Student: The target is the CRISPR-associated protein Cas1 from Bacteroidales: MLKRALFFSTPFCLSLRDNQLVIATKEAPNLRKSVPIEDIGVVVLEHQQTTVTLPLLNALSDRNVAVAFATATGCPTPC

The starting nanobody, numbered sequentially along its chain, is: QVQLVESGGGLVQAGGSLRLSCAASGITLSGDQNGWYRQAPGKERELVAGINPDDGSTYYADSVKGRFTISRDNAKNTVYLQMNSLKPEDTAVYYCAALDADGYNGLYWGQGTQVTVSS

Here is the predicted structure of the unmutated complex.
């Protein structure tokens, strides 16, 4: 059964709170969204400036959430 | 495609009021955090007001507390900023912002609407 796939193609700050993946940006740190980790099957990190906390990585690993790395094509850094 | 379109800006005398609107398409605002930011000439963009989908709580910058009110009309997929007791210091371009991680993975901004408060 397929769970949600979350793609982070722009710079985000990803962290853990209350068993939730917390999604924020550097440009608007007080504007954030939470996603329950149990709803997530895969997280795709597409931007090298995206940050993740170790507690988040541990929580994803504990629930067998796949973490994949991809790079944006055709866009010279720093986009 | 996600679009945020601001309206309601203009020129107003100090002490006056304006109501800004942000109409969204391509996302449902009630499912995401929404905010109003502003940028005055020579200054960095700053958060003015925000509204959370989870608990419905609002927050305001100290400089606007008691004067500005953020609200959302889910039926129109529109977020508003009611600005009362306007001061010349409120002069700025006001931007609507929304964060969406599902399917779009981005921070979305509107084009901005100019608010000018004359003394």
């Amino acid at each position: 059964m397929l769970k949600r796939a979350l793609f982070f193609s722009t710079p985000f700050c990803l962290s853990l709170r209350d068993n939730q993946l917390v999604i924020a940006t550097k440009e608007a740190p007080n504007l954030r969204k939470s996603v329950p980790i149990e709803d997530i099957g895969v997280v795709v990190l597409e931007h090298q400036q995206t940050t993740v906390t170790l507690p988040l990585l541990n929580a994803l690993s504990d629930r067998n959430v796949a973490v994949a790395f991809a790079t944006a094509t055709g866009c010279p850094t720093p986009c | 495609q996600v679009q945020l379109v601001e309206s309601g800006g203009g020129l107003v005398q100090a002490g006056g009021s304006l109501r800004l609107s942000c109409a969204a398409s391509g996302i449902t605002l009630s499912g995401d955090q929404n905010g109003w930011y502003r940028q005055a000439p020579g200054k960095e963009r700053e958060l003015v007001a925000g509204i959370n989908p989870d608990d419905g709580s609002t927050y305001y910058a100290d400089s606007v507390k008691g004067r500005f009110t953020i609200s959302r009309d889910n039926a129109k997929n529109t977020v508003y900023l009611q600005m009362n007791s306007l001061k010349p210091e409120d002069t700025a371009v006001y931007y609507c912002a929304a964060l969406d991680a599902d399917g779009y993975n981005g921070l979305y901004w509107g084009q901005g609407t100019q608010v000018t408060v004359s003394s």

Tutor: All structures and binding outcomes here are computed, with no experiment behind them.

Student: Would you expect N34R, in the binder's CDR1, to loosen its hold on the target?

Tutor: No, the predicted hold is about the same. Neither version settles into a reliable pose, so there are no contacts to compare.

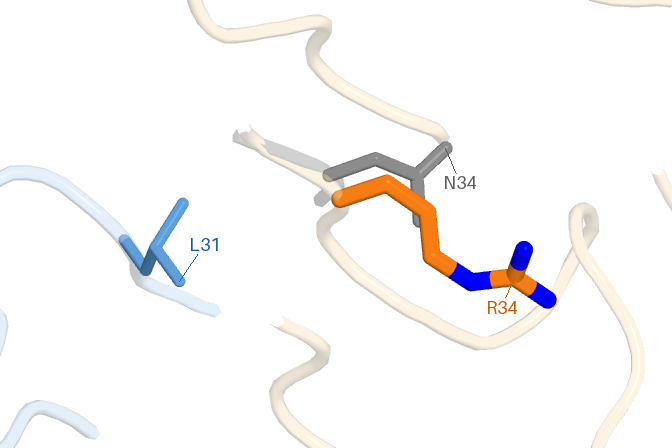
N34R near target L31, with the old side chain gray, the new one orange and target residues blue. Each close-up shows one of several predicted models, with close polar atoms joined by dashes; some don't hold up in repeat predictions, and the text doesn't count them.

Student: Does A97Q, in CDR3, improve on the best design so far?

Tutor: No, predicted binding is on a par. With the longer, polar side chain, the binder's placement is still uncertain.

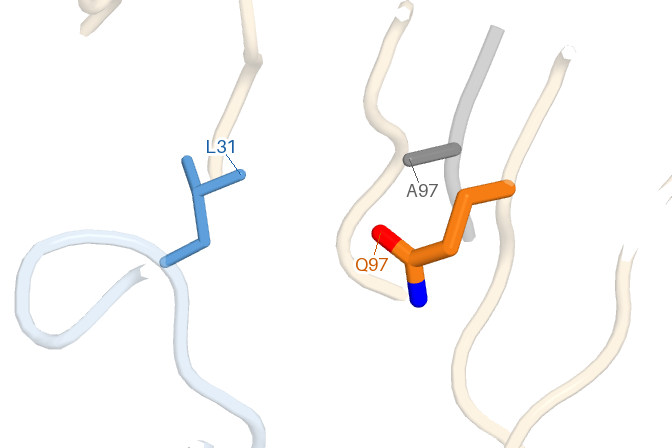
A97Q near target L31.

Student: Is A98F, next door, a gain-of-affinity mutation?

Tutor: No, predicted affinity is essentially unchanged. An aromatic ring offers more surface to bury, but no dependable pose emerges.

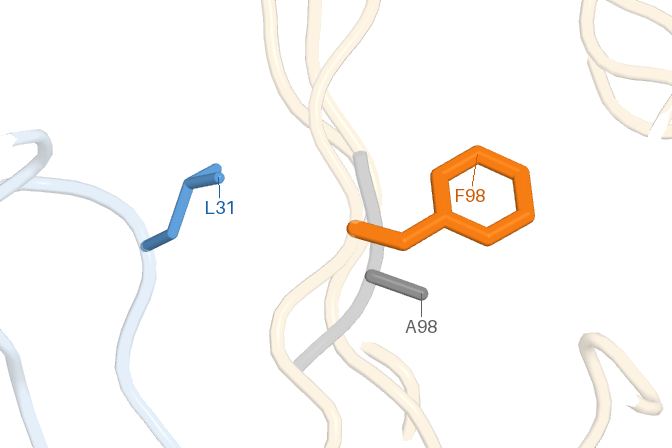
A98F near target L31.

Student: Which direction does binding move with A101Y, further along CDR3?

Tutor: Downward, in the prediction. Both poses are too uncertain to say why, and the starting design remains the best so far.

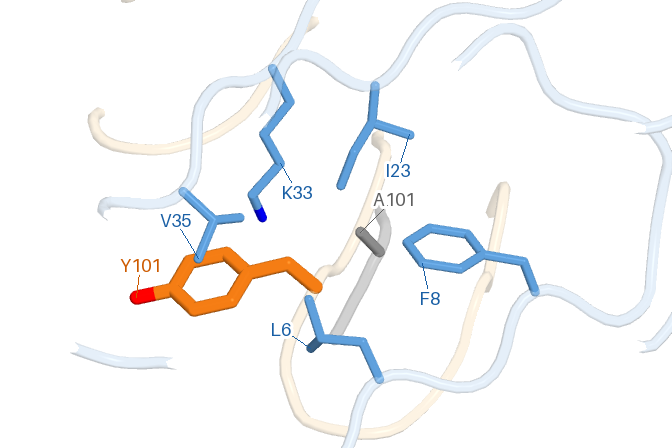
A101Y with target L6, F8, I23, K33 and V35.

Student: Would the binder bind better or worse after N105G, also in CDR3?

Tutor: Neither, it should be similar. Glycine allows more backbone flexibility, and the binding position stays unresolved.

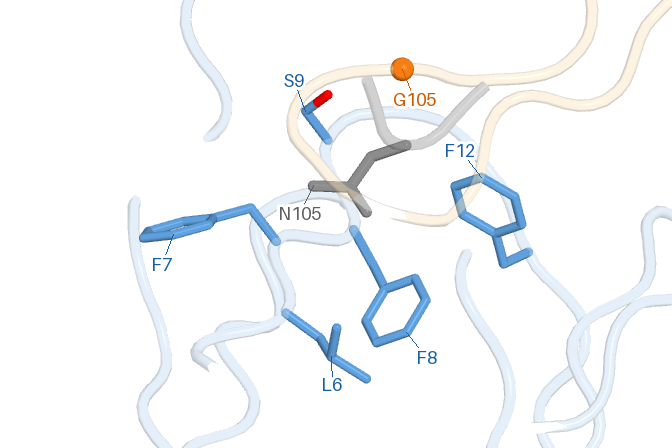
N105G with target L6, F7, F8, S9 and F12.

Student: What happens to binding with Q33S, in CDR1?

Tutor: It is predicted to rise greatly, and a credible pose appears. The new serine rests against target L31 and hydrogen-bonds to the backbone of target R32. A short polar side chain probably lets the loop approach more closely than glutamine allows. Q33S is carried forward.

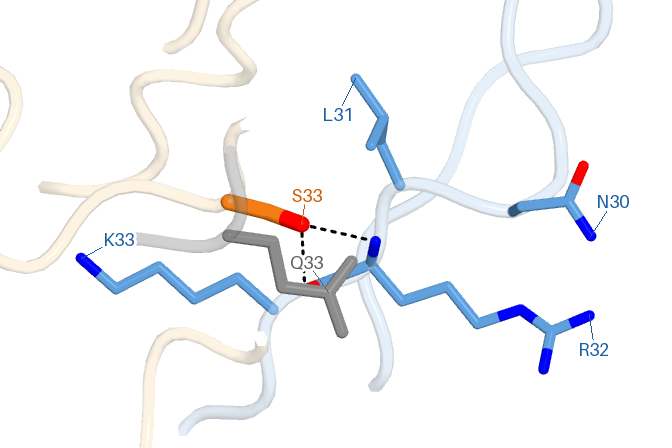
Q33S with target N30, L31, R32 and K33.

Student: Would you expect N105P to loosen the hold?

Tutor: No, it tightens the modelled hold. The asparagine makes side-chain and backbone hydrogen bonds to the backbone of target F7, and lies against target F8 and F12. Proline keeps both aromatic contacts but gives up those bonds, and binder L99 loses contact with F12. A rigid, nonpolar ring may suit this hydrophobic patch enough to outweigh the losses. N105P joins Q33S.

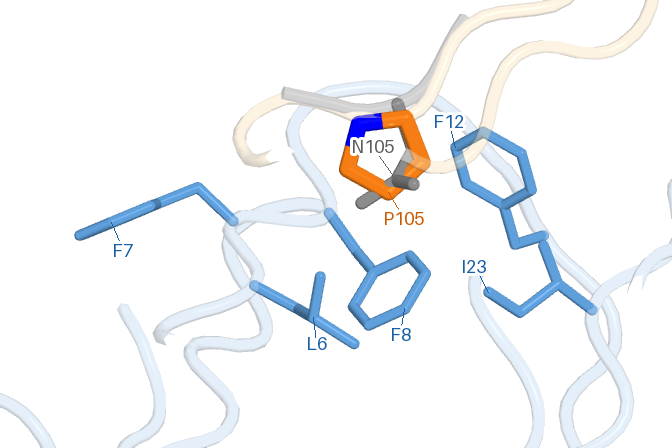
N105P with target L6, F7, F8, F12 and I23.

Student: Does S33V improve on the best design so far?

Tutor: No, predicted binding declines sharply. Valine touches target L31 and R32 but has no hydroxyl to bond with the R32 backbone. In the binder's framework, Y37 loses both hydrogen bonds to target N30, and W109 stops packing against target E27. The branched side chain seems to disturb the fit well beyond its own position.

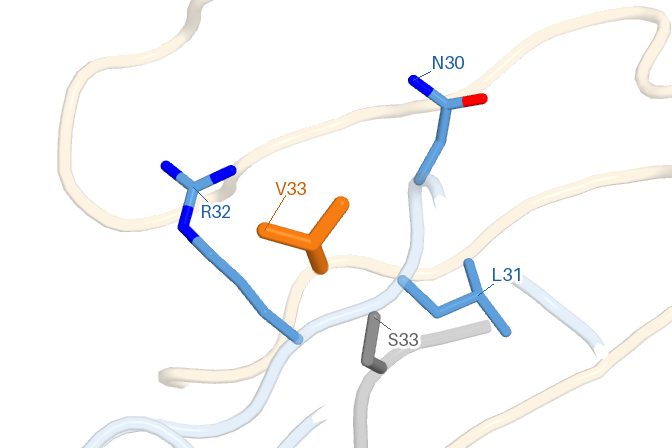
S33V with target N30, L31 and R32.

Student: Is Y59L, in CDR2, a gain-of-affinity mutation?

Tutor: No, it reduces predicted affinity. Tyrosine hydrogen-bonds to the backbone of target N30, whereas the shorter, nonpolar leucine only grazes that residue. A new bond from binder D54 to target S34 apparently does not compensate.

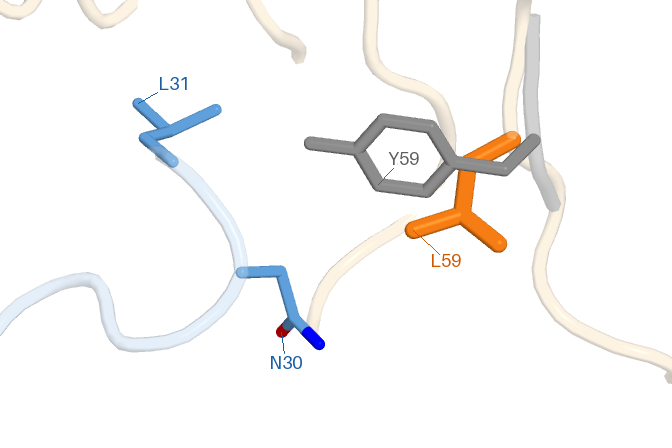
Y59L with target N30 and L31.

Student: Which direction does binding move with A98P?

Tutor: Steeply downward, by the prediction. Alanine only brushes target L31, yet with proline there is no longer a trustworthy pose. So light a contact cannot explain that; proline may distort the backbone at the base of CDR3.

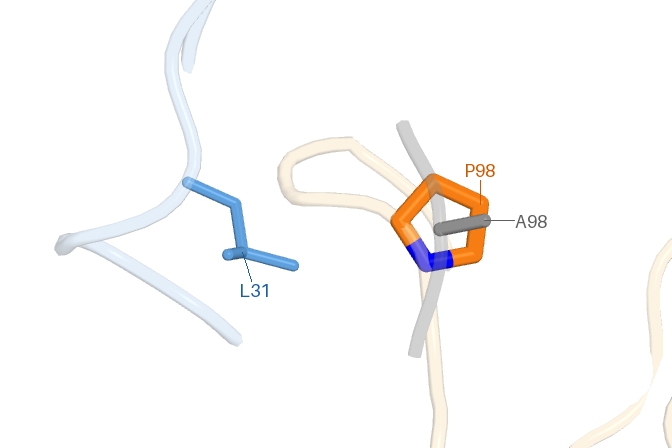
A98P laid onto the earlier design's pose, beside target L31.

Student: Would the binder bind better or worse after P53N, in CDR2?

Tutor: Much worse, according to the model. Asparagine keeps proline's contact with target K33 and adds a hydrogen bond to the target S34 backbone. Binder D54 gains a salt bridge with target R17, and binder L99 meets K33. However, binder Y37 loses its bonds to target N30 and its packing against L31. Those contacts seem to matter more than the new ones.

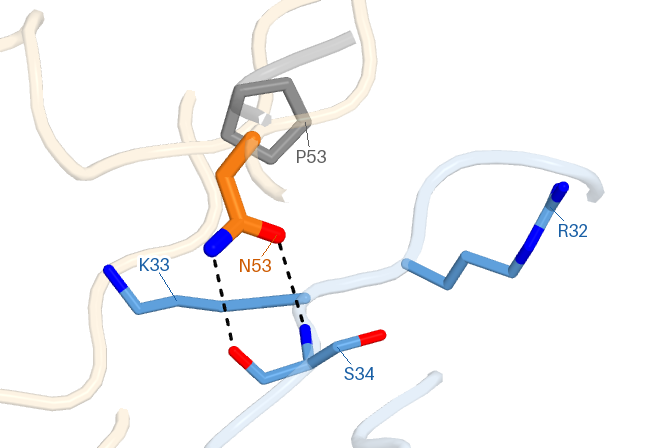
P53N with target R32, K33 and S34.

Student: What happens to binding with Y104P, in CDR3?

Tutor: It is predicted to go up. Tyrosine lies against target F7, while proline makes no lasting target contact, and binder G103 loses its backbone bond to F7. In exchange, binder L99 packs against target K33, and binder D102 gains a salt bridge with K33 and a hydrogen bond from its backbone to target R4. The benefit is probably indirect, through the shape of the loop. Y104P is kept alongside Q33S and N105P.

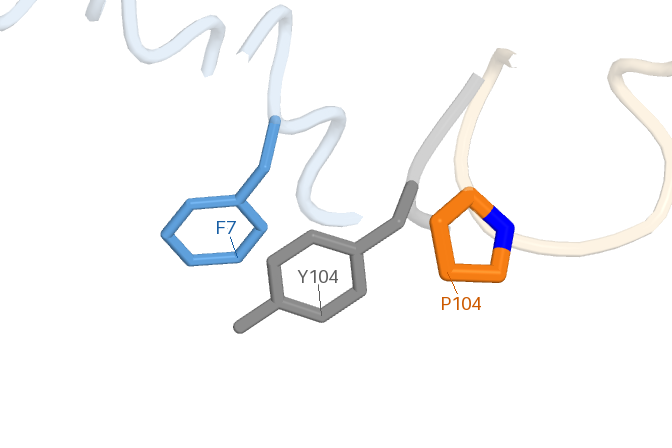
Y104P beside target F7.

Student: Would you expect L107I, late in CDR3, to loosen the hold?

Tutor: Yes, the predicted hold loosens. Leucine covers target T25, E27 and A28, but isoleucine reaches only the first two, and binder Y37 loses its bonds to target N30. Branching closer to the backbone may fit this target loop less well, despite the identical size.

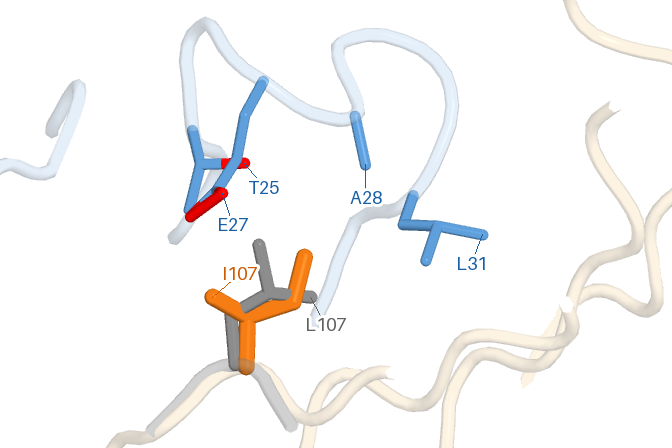
L107I with target T25, E27, A28 and L31.

Student: Does S33R improve on the best design so far?

Tutor: No, predicted binding falls a long way. Arginine lies against target L31 and R32, but loses serine's backbone bond and brings a positive charge close to that of R32. Binder D32 gains a salt bridge with target K33, while binder P53 loses contact with K33 and Y37 loses its bonds to target N30. Bulk and repulsion are both plausible causes.

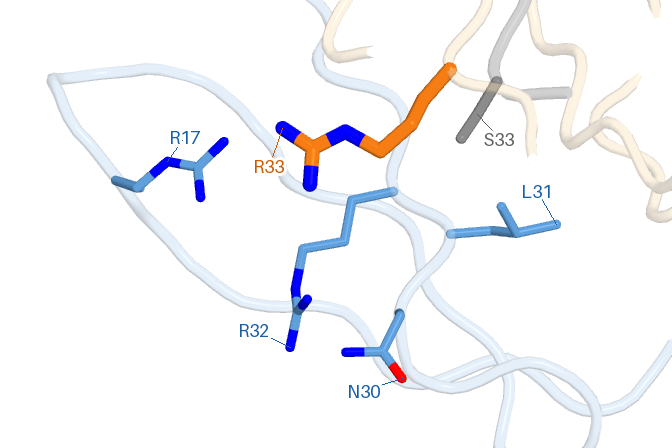
S33R with target R17, N30, L31 and R32.

Student: Is A98S a gain-of-affinity mutation?

Tutor: No, computed affinity stays about level. Serine, like alanine, just skims target L31, so its hydroxyl seems to offer little here. Alanine stays.

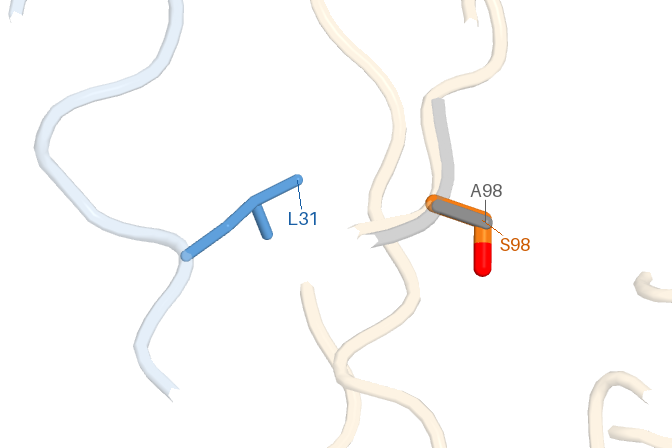
A98S beside target L31.

Student: Which direction does binding move with S33K?

Tutor: Far downward, in the model. Lysine still touches target L31 and trades serine's bond to the R32 backbone for one to the N30 backbone, but it too puts like charge near R32. The salt bridge from binder D32 to target K33 appears again, while binder G31 loses its bond to K33 and Y37 its bonds to N30. Since uncharged valine and glutamine also fare poorly, size probably matters as well as charge.

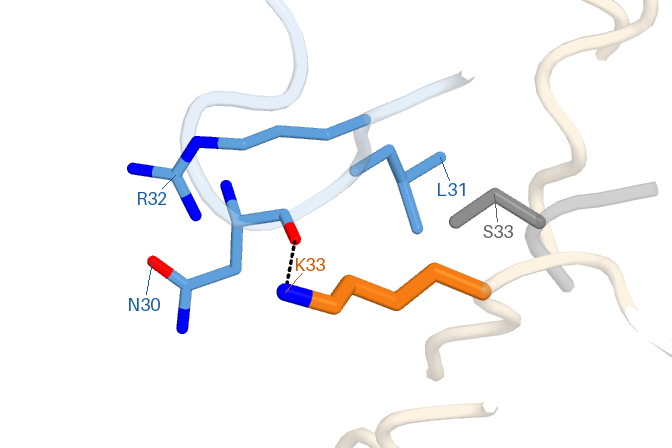
S33K with target N30, L31 and R32.

Student: Would the binder bind better or worse after A101S?

Tutor: Neither, it is predicted to be similar. The hydrogen bond to target R4 survives, as it comes from the binder's backbone. Alanine's packing against target K33 goes, and binder R45 gains a bond to the target E27 backbone, perhaps an even trade. The mutation is not kept.

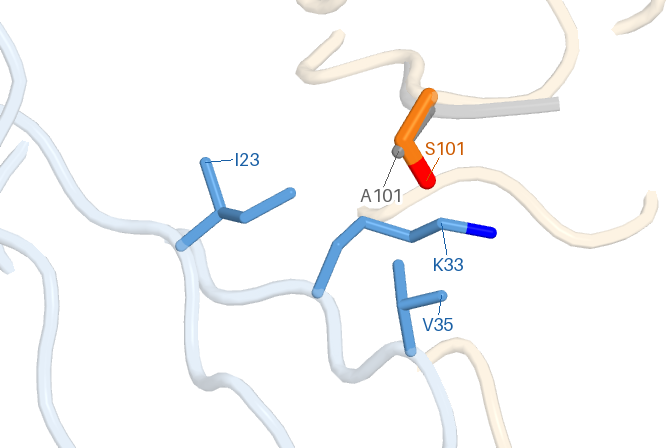
A101S with target I23, K33 and V35.

Student: Which design is best overall?

Tutor: Q33S+Y104P+N105P, with a confidently modelled interface and far better predicted binding than the start: QVQLVESGGGLVQAGGSLRLSCAASGITLSGDSNGWYRQAPGKERELVAGINPDDGSTYYADSVKGRFTISRDNAKNTVYLQMNSLKPEDTAVYYCAALDADGPPGLYWGQGTQVTVSS

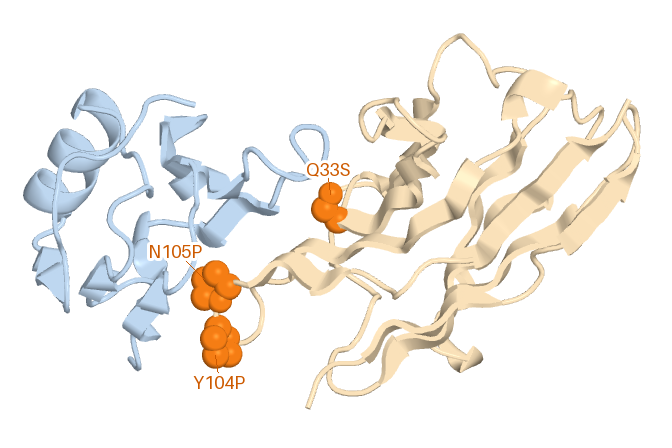
The final complex, with the target pale blue, the binder pale orange and the side chains that differ from the start as orange spheres.

Student: So what does this target want from a binder?

Tutor: The predictions favor a close fit along the target's loop from T25 to R32. Binder position 33 does best with small, polar serine, which bonds to the R32 backbone. Binder tyrosines 37 and 59 hydrogen-bond to N30, and every step that breaks Y37's bonds lowers predicted binding. Binder L107 and W109 cover E27 and A28, while L47 rests against N30.

In CDR3, the predictions favor proline at 104, probably for loop shape, and at 105, against the target's hydrophobic L6, F8, F12 and I23. The binder's backbone from 101 to 103 bonds to target R4. Target K33 is met by the acidic binder D102 and the nonpolar P53 and L99.

They disfavor larger or positively charged side chains at 33, proline at 98, and replacing P53 with asparagine, Y59 with leucine or L107 with isoleucine. Serine is tolerated at 98 and 101. New hydrogen bonds and salt bridges do not appear to pay when they come at the cost of the grip on target N30.